# Antibody Fv substitutions against a DUF1801 domain-containing protein

The target was a DUF1801 domain-containing protein from Cyclobacteriaceae.

Target sequence: MKTESSNPVLIYLDQLDHPLKPEILKIREIIFSANPDLTEHIKWNAPSFCLEGEDKITYNLSPKKDSIQLVLHRGAKKRDLPKEKLINEDSGLLKWAANDRAVIRFTSMQEILEDETKIQEIIQKWLEVA

Starting Fv (heavy chain H: and light chain L:, each numbered sequentially): VH: QVQLQETGGGLVQPGGSMKISCVTSGFTFKYQDMSWVRQSPGKGLEWVAEIEDEDDGYTTYYAPSVKGRFTVSRDDSQNMVYLQMNNLRAEDTGIYYCAQLEVIPGDGDYWGQGTTVTVSS VL: DIVLTQTPLTLPVSPGQRATISCRASQSLEYGGMFYLNWYQQKPGQPPKLLVHASDLLASGVPARFSGSGSGTDFTLTIHPVEPEDFATYYCQQDLEYPLTFGGGTKLEIK

All structures, and the effect of every sequence change, were inferred by computation rather than measured.

## H:Asp56 to Met

Substituting H:Asp56 with Met in CDR-H2 was predicted to impair binding relative to the starting design, which served as the initial reference. The aspartate had formed salt bridges with target Lys65 and Arg105. The candidate could not be placed reliably on the target, so the methionine's contacts were unknown. A neutral side chain cannot form those bridges, and the loss of charge pairing was the likely cause. The substitution was not kept.

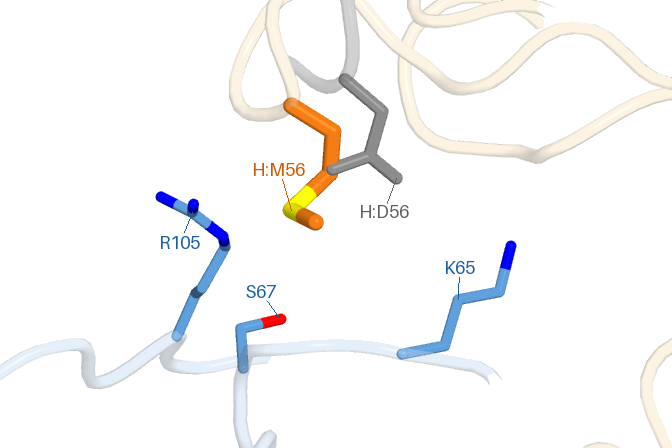
H:Asp56 (gray) to Met (orange), with target Lys65, Ser67 and Arg105 (blue). Throughout, dashed lines are the polar contacts of just the one model drawn; some don't hold up in repeat predictions, and the text doesn't count them.

## H:Val103 to Tyr, L:Gly32 to Met, L:Tyr36 to Phe and L:Asp95 to Asn

This candidate combined H:Val103 to Tyr, L:Gly32 to Met, L:Tyr36 to Phe and L:Asp95 to Asn, and was expected to reduce affinity. In the reference, H:Val103 in CDR-H3 grazed target Trp44, and L:Gly32 in CDR-L1 grazed Tyr12 and Leu16. L:Tyr36 packed against target Asn45 and Pro63, while the backbone of L:Asp95 in CDR-L3 hydrogen-bonded to Lys64.

The candidate's placement was uncertain. The larger side chains at H:103 and L:32 may have crowded the interface, but no single substitution could be blamed. The reference was retained.

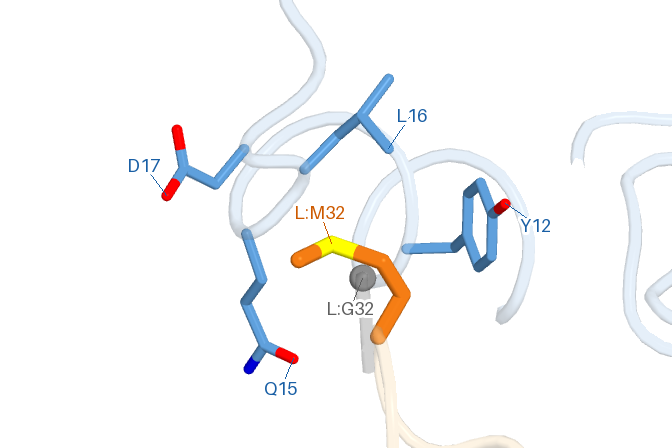
L:Gly32 to Met, with target Tyr12, Gln15, Leu16 and Asp17.

## H:Gly106 to Ser

Predicted binding was essentially unchanged by H:Gly106 to Ser in CDR-H3. The glycine had lightly touched target Trp44, His73 and Gly75, whereas the serine made no consistent contact. Nearby, H:Ile104 left target Arg101 to pack against Trp44, Thr58 and Asn60. H:Pro105 lost its contact with Thr58, and H:Glu102 its hydrogen bond to Asn60. The loop appeared to trade one set of contacts for another of similar value, and the serine was not adopted.

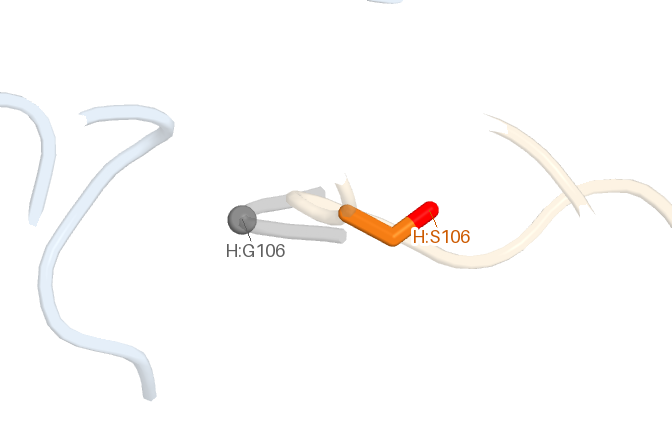
H:Gly106 to Ser, with the earlier binder superimposed on the new pose and no target residue close enough to be drawn.

## H:Phe27 to Thr, H:Asp56 to Tyr, L:Leu57 to Tyr and L:Tyr98 to Lys

Together, H:Phe27 to Thr, H:Asp56 to Tyr, L:Leu57 to Tyr and L:Tyr98 to Lys were predicted to impair binding severely. In the reference, H:Phe27 in CDR-H1 had only brushed target Ala97. L:Leu57 in CDR-L2 had rested against Lys43, and L:Tyr98 in CDR-L3 against Lys64.

No dependable model of the complex emerged. The candidate again removed the acid that paired with target Lys65 and Arg105, and it introduced a positive charge at a position facing Lys64. Both changes plausibly suited this basic surface poorly, although neither was isolated here. The set was discarded.

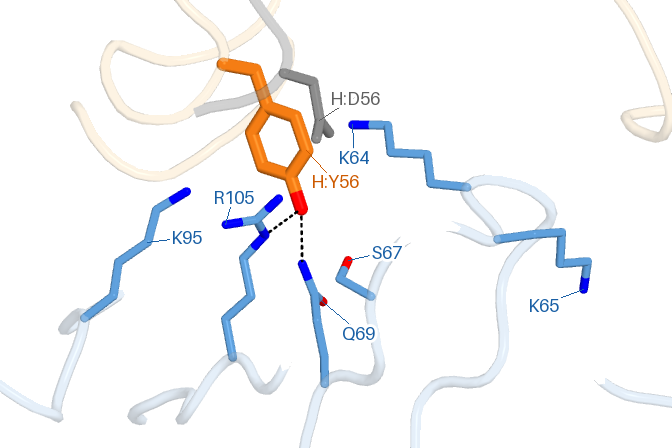
H:Asp56 to Tyr, with target Lys64, Lys65, Ser67, Gln69, Lys95 and Arg105.

## H:Ile104 to Asp and L:Leu96 to Phe

Affinity was expected to fall when H:Ile104 to Asp was paired with L:Leu96 to Phe. The isoleucine had packed against target Arg101, and the leucine, in CDR-L3, against Pro63. An aspartate might in principle pair with the arginine, but the candidate's position was too uncertain to show this. The cost could have come from lost nonpolar packing or from the bulkier ring beside Pro63. Neither substitution was kept.

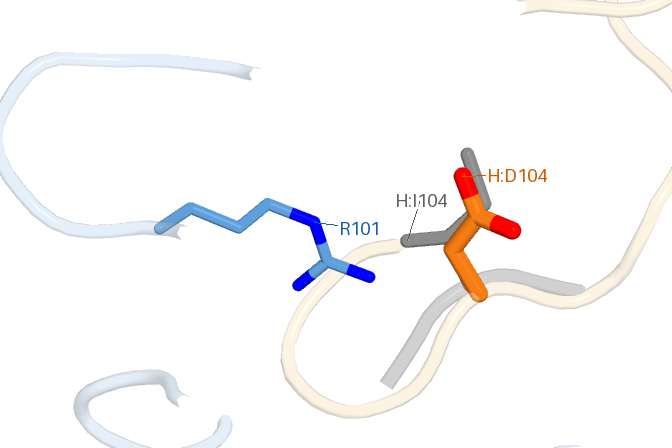
H:Ile104 to Asp, with target Arg101.

## L:Phe35 to Ile and L:Leu96 to Gly

L:Phe35 to Ile with L:Leu96 to Gly had little predicted effect on binding. In CDR-L1, the phenylalanine's marginal contact with target Asn45 became a hydrogen bond from the isoleucine's backbone. The glycine gave up the leucine's packing and only skimmed Pro63 and Lys64. L:Ser60 also lost its hydrogen bond to the backbone of target Ala76. Gains and losses may have cancelled, and a large side chain at L:96 did not appear essential. The reference stood.

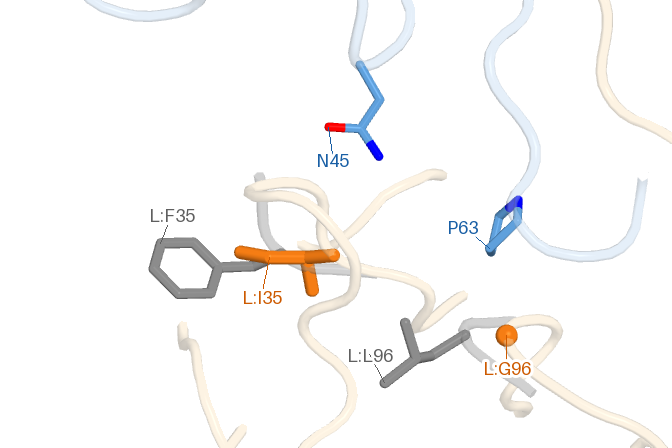
L:Leu96 to Gly and L:Phe35 to Ile, with target Asn45 and Pro63.

## H:Tyr31 to Ala, H:Ile104 to Pro, H:Pro105 to Leu and L:Gly32 to Ser

A candidate carrying H:Tyr31 to Ala, H:Ile104 to Pro, H:Pro105 to Leu and L:Gly32 to Ser was expected to leave affinity about the same. The binder shifted on the target. H:Leu105 occupied the proline's site against target Trp44, Thr58, Val71 and His73, reached Arg101 as well, and hydrogen-bonded through its backbone to Trp44. H:Pro104 packed against Asn60 instead of Arg101. H:Ala31 kept the tyrosine's contact with Lys95 but not Trp96, and L:Ser32 hydrogen-bonded to the backbone of Asp17.

Despite some added packing elsewhere, the backbone hydrogen bond between H:Thr28 and target Ala97 was lost, as were the bond from H:Glu102 to Asn60 and the bridge from H:Asp56 to Lys65. The largely nonpolar site around H:105 thus seemed to accommodate leucine, with no net benefit in this combination. Nothing was carried forward.

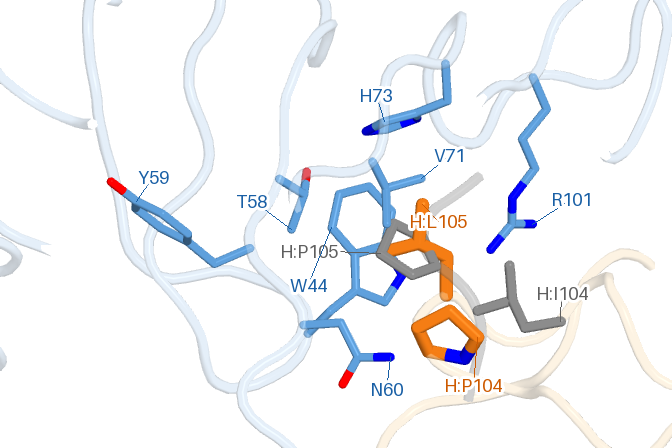
H:Pro105 to Leu and H:Ile104 to Pro, with target Trp44, Thr58, Tyr59, Asn60, Val71, His73 and Arg101.

## L:Met34 to Asp

L:Met34 to Asp in CDR-L1 was predicted to make little difference to binding. The methionine had packed against target Tyr12, Ile42 and Asn45. The shorter aspartate stayed against Asn45 and hydrogen-bonded to Tyr12, but no longer reached Ile42. The bond from L:Ser60 to target Ala76 also disappeared. A polar contact apparently compensated for the lost packing, and the reference was unchanged.

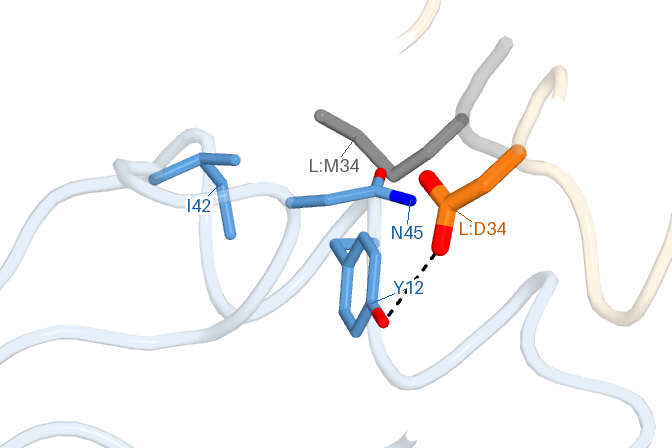
L:Met34 to Asp, with target Tyr12, Ile42 and Asn45.

## L:Tyr31 to Ile

Replacing L:Tyr31 with Ile in CDR-L1 was predicted to improve binding. The tyrosine had packed against target Pro63, which the isoleucine hardly reached. Further along the loop, however, the backbone of L:Phe35 gained a hydrogen bond to Asn45. The smaller side chain may have let the loop settle more favorably, although a similar bond had brought no net gain in the candidate with L:Ile35. This candidate became the reference.

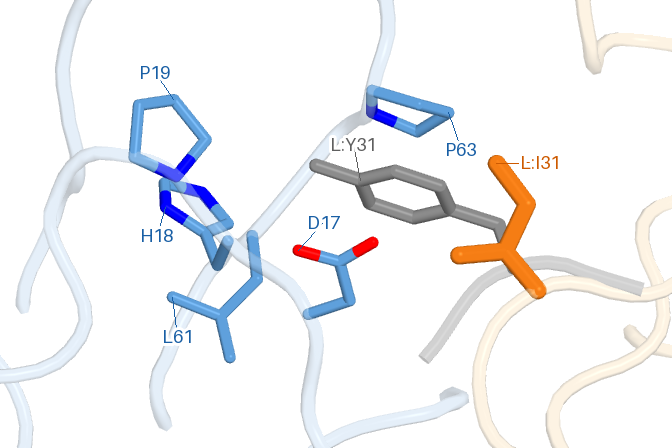
L:Tyr31 to Ile, with target Asp17, His18, Pro19, Leu61 and Pro63.

## H:Tyr31 to Trp and L:Tyr36 to Phe

H:Tyr31 to Trp and L:Tyr36 to Phe were jointly expected to enhance affinity. In CDR-H1, the tryptophan packed against target Lys95, where the tyrosine had contacted both Lys95 and Trp96. L:Phe36 lay against Pro63 as the tyrosine had, suggesting that the hydroxyl was dispensable. L:Met34 lost its contact with target Ile42.

A broad indole ring can cover the aliphatic part of a lysine well, but no new contact explained the gain, and it could not be assigned to either substitution. Both entered the reference.

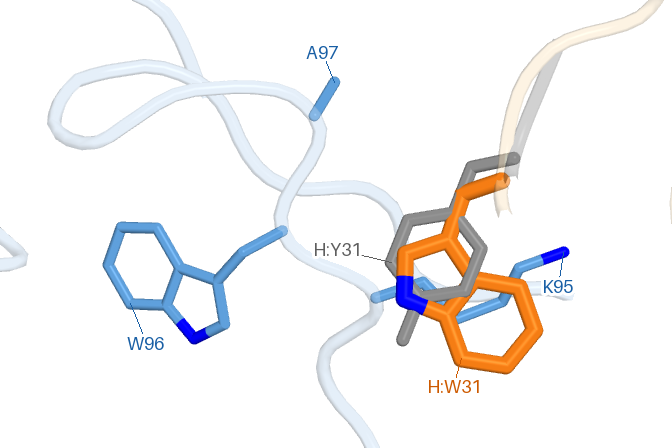
H:Tyr31 to Trp, with target Lys95, Trp96 and Ala97.

## H:Asp53 to Tyr, H:Asp55 to Tyr, L:Gly33 to Pro and L:Phe35 to Leu

The combination of H:Asp53 to Tyr, H:Asp55 to Tyr, L:Gly33 to Pro and L:Phe35 to Leu was expected to reduce affinity sharply. In the reference, H:Asp55 in CDR-H2 had packed against target Lys95 and Arg105 and formed a salt bridge with Lys95, which H:Asp53 also grazed. L:Gly33 had lain near Asn45, the hydrogen-bond partner of L:Phe35.

The candidate bound differently in the model. H:Tyr53 packed against target His41 and hydrogen-bonded to the backbone of Glu40, while H:Tyr55 just reached Thr39. L:Pro33 met Gln69 and Val103, and L:Leu35 had no stable partner. Removing acids from CDR-H2 may have released it from the basic patch, though proline could also have distorted CDR-L1. The set was discarded.

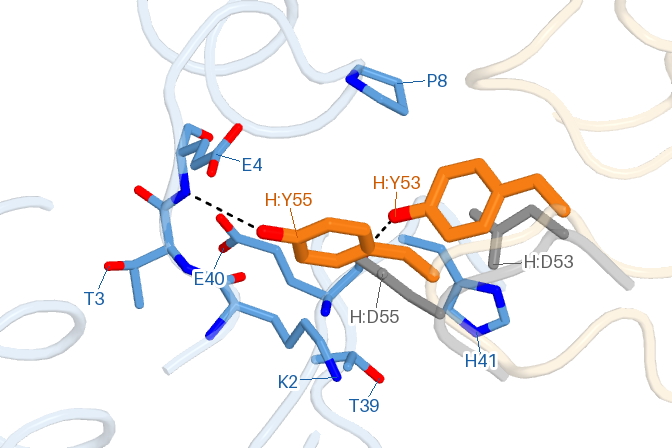
H:Asp55 to Tyr and H:Asp53 to Tyr, with the earlier binder superimposed on the new pose beside target Lys2, Thr3, Glu4, Pro8, Thr39, Glu40 and His41.

## H:Phe27 to Tyr, H:Glu52 to Met, L:Met34 to Asp and L:Asp95 to Glu

With H:Phe27 to Tyr, H:Glu52 to Met, L:Met34 to Asp and L:Asp95 to Glu, binding was predicted to improve. H:Tyr27 packed against target Ala97, which the phenylalanine had only brushed, and hydrogen-bonded to Arg101. In CDR-H2, H:Met52 replaced a salt bridge to Lys65 with packing against that residue, while H:Asp33 and H:Asp56 still paired with its charge. L:Asp34 kept the methionine's packing against Tyr12 and Asn45 and added a hydrogen bond to Tyr12. L:Glu95 preserved the backbone bond to Lys64.

L:Met34 to Asp alone had been neutral in the starting design, so the gain probably involved the other substitutions or the altered background. All four were carried into the new reference.

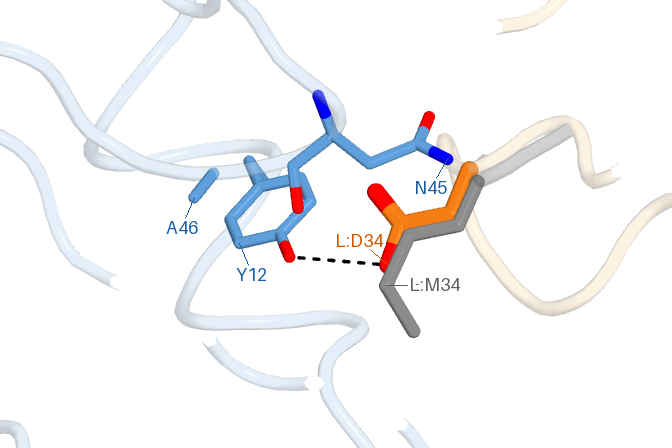
L:Met34 to Asp, with target Tyr12, Asn45 and Ala46.

## L:Leu57 to Ile

L:Leu57 to Ile was predicted to impair binding substantially. Both isomers packed against target Lys43 and Trp44, so the local contacts did not explain the result. In the other chain, H:Thr28 lost its packing and backbone hydrogen bond with target Ala97. Branching at the beta carbon may have altered how the Fv sat, with consequences across the interface. The reference kept its leucine.

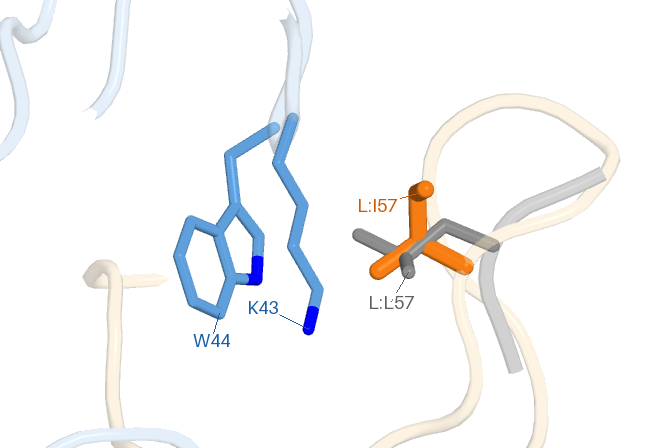
L:Leu57 to Ile, with target Lys43 and Trp44.

## H:Tyr27 to Phe

Reverting H:Tyr27 to Phe left the expected affinity about level. The hydrogen bond to target Arg101 disappeared and the contact with Ala97 became marginal, while H:Thr28 gained a hydrogen bond to the Ala97 backbone. The tyrosine hydroxyl therefore seemed unlikely to account for the earlier gain by itself. The reference retained H:Tyr27.

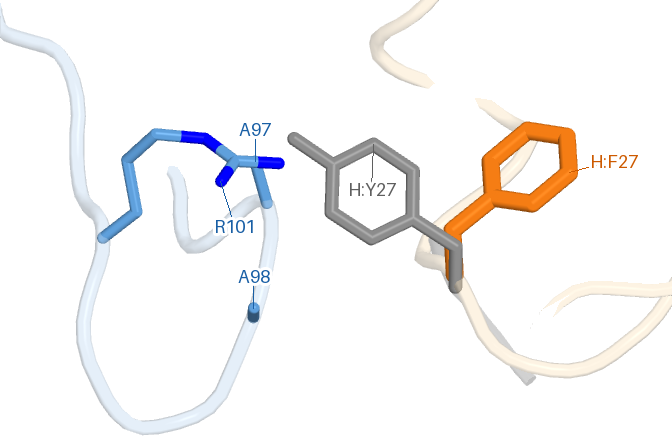
H:Tyr27 to Phe, with target Ala97, Ala98 and Arg101.

## H:Thr28 to Val, H:Asp56 to Glu, H:Asp107 to Asn and L:Leu57 to Val

H:Thr28 to Val, H:Asp56 to Glu, H:Asp107 to Asn and L:Leu57 to Val were together expected to reduce affinity. H:Val28 kept the backbone bond to target Ala97 but packed against Trp96 instead. The longer H:Glu56 retained the bridge to Arg105 and hydrogen-bonded to Ser67, but lost the bridge to Lys65 and approached the like-charged Asp66. H:Glu102 gained a bridge to Lys65, and H:Met52 lost its packing there.

In CDR-H3, H:Asn107 still lay against target Arg101 without the aspartate's salt bridge. L:Val57 reached Lys43 but not Trp44. Poorer charge pairing and another beta-branched residue at L:57 were plausible causes that could not be separated. None was adopted.

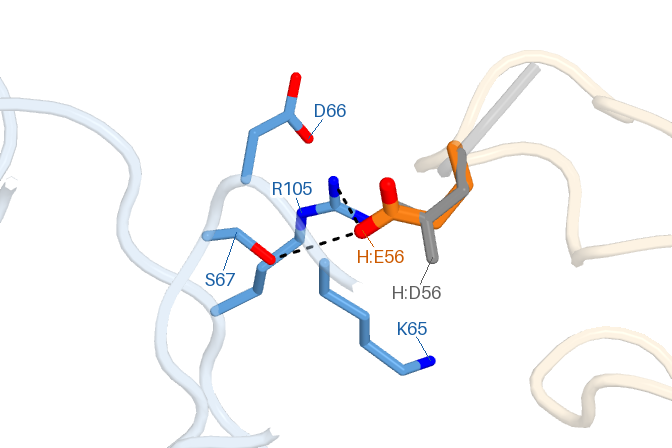
H:Asp56 to Glu, with target Lys65, Asp66, Ser67 and Arg105.

## Final design

The best design carried H:Phe27 to Tyr, H:Tyr31 to Trp, H:Glu52 to Met, L:Tyr31 to Ile, L:Met34 to Asp, L:Tyr36 to Phe and L:Asp95 to Glu. It was predicted to bind far better than the starting Fv, and its interface was modelled with confidence.

Final sequence: VH: QVQLQETGGGLVQPGGSMKISCVTSGYTFKWQDMSWVRQSPGKGLEWVAEIMDEDDGYTTYYAPSVKGRFTVSRDDSQNMVYLQMNNLRAEDTGIYYCAQLEVIPGDGDYWGQGTTVTVSS VL: DIVLTQTPLTLPVSPGQRATISCRASQSLEIGGDFFLNWYQQKPGQPPKLLVHASDLLASGVPARFSGSGSGTDFTLTIHPVEPEDFATYYCQQELEYPLTFGGGTKLEIK

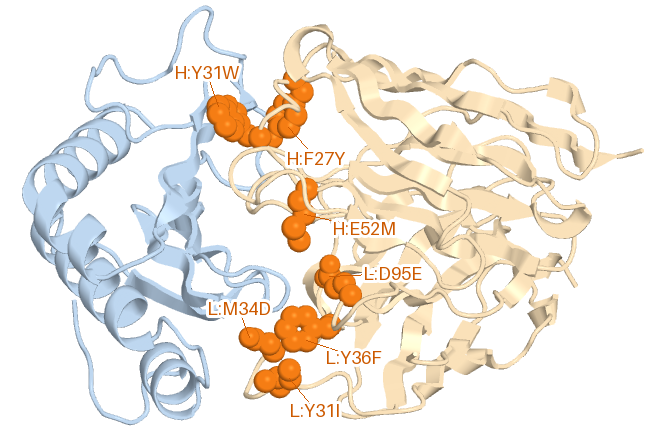
The final complex, with the target in pale blue, the binder in pale orange and side chains that differ from the start as orange spheres.

## What the predictions favored

The predictions favored aspartates facing the target's basic residues: H:Asp33 and H:Asp56 at Lys65, H:Asp56 also at Arg105, H:Asp55 at Lys95 and H:Asp107 at Arg101. Only H:Asp56 was tested alone, and every candidate that replaced it fared worse. The acid at H:52 was dispensable, with methionine packing against Lys65 instead.

Nonpolar and aromatic side chains supplied the packing. Proline, or leucine in one combination, sat at H:105 against target Trp44, Thr58, Val71 and His73. L:Leu57 covered Lys43 and Trp44, while H:Trp31, L:Phe36 and L:Tyr98 lay against Lys95, Pro63 and Lys64, respectively. Isoleucine was preferred to tyrosine at L:31, whereas H:27 accepted Phe or Tyr and L:34 accepted Met or Asp. Backbone hydrogen bonds from H:Thr28 to target Ala97, L:Phe35 to Asn45 and L:Glu95 to Lys64 accompanied this packing.

The predictions most clearly disfavored losing the charge at H:56 and replacing L:Leu57, even with its isomer. On the weaker evidence of combined substitutions, they also argued against bulky aromatics in place of the CDR-H2 aspartates, a neutral residue at H:107 and a positive charge facing target Lys64.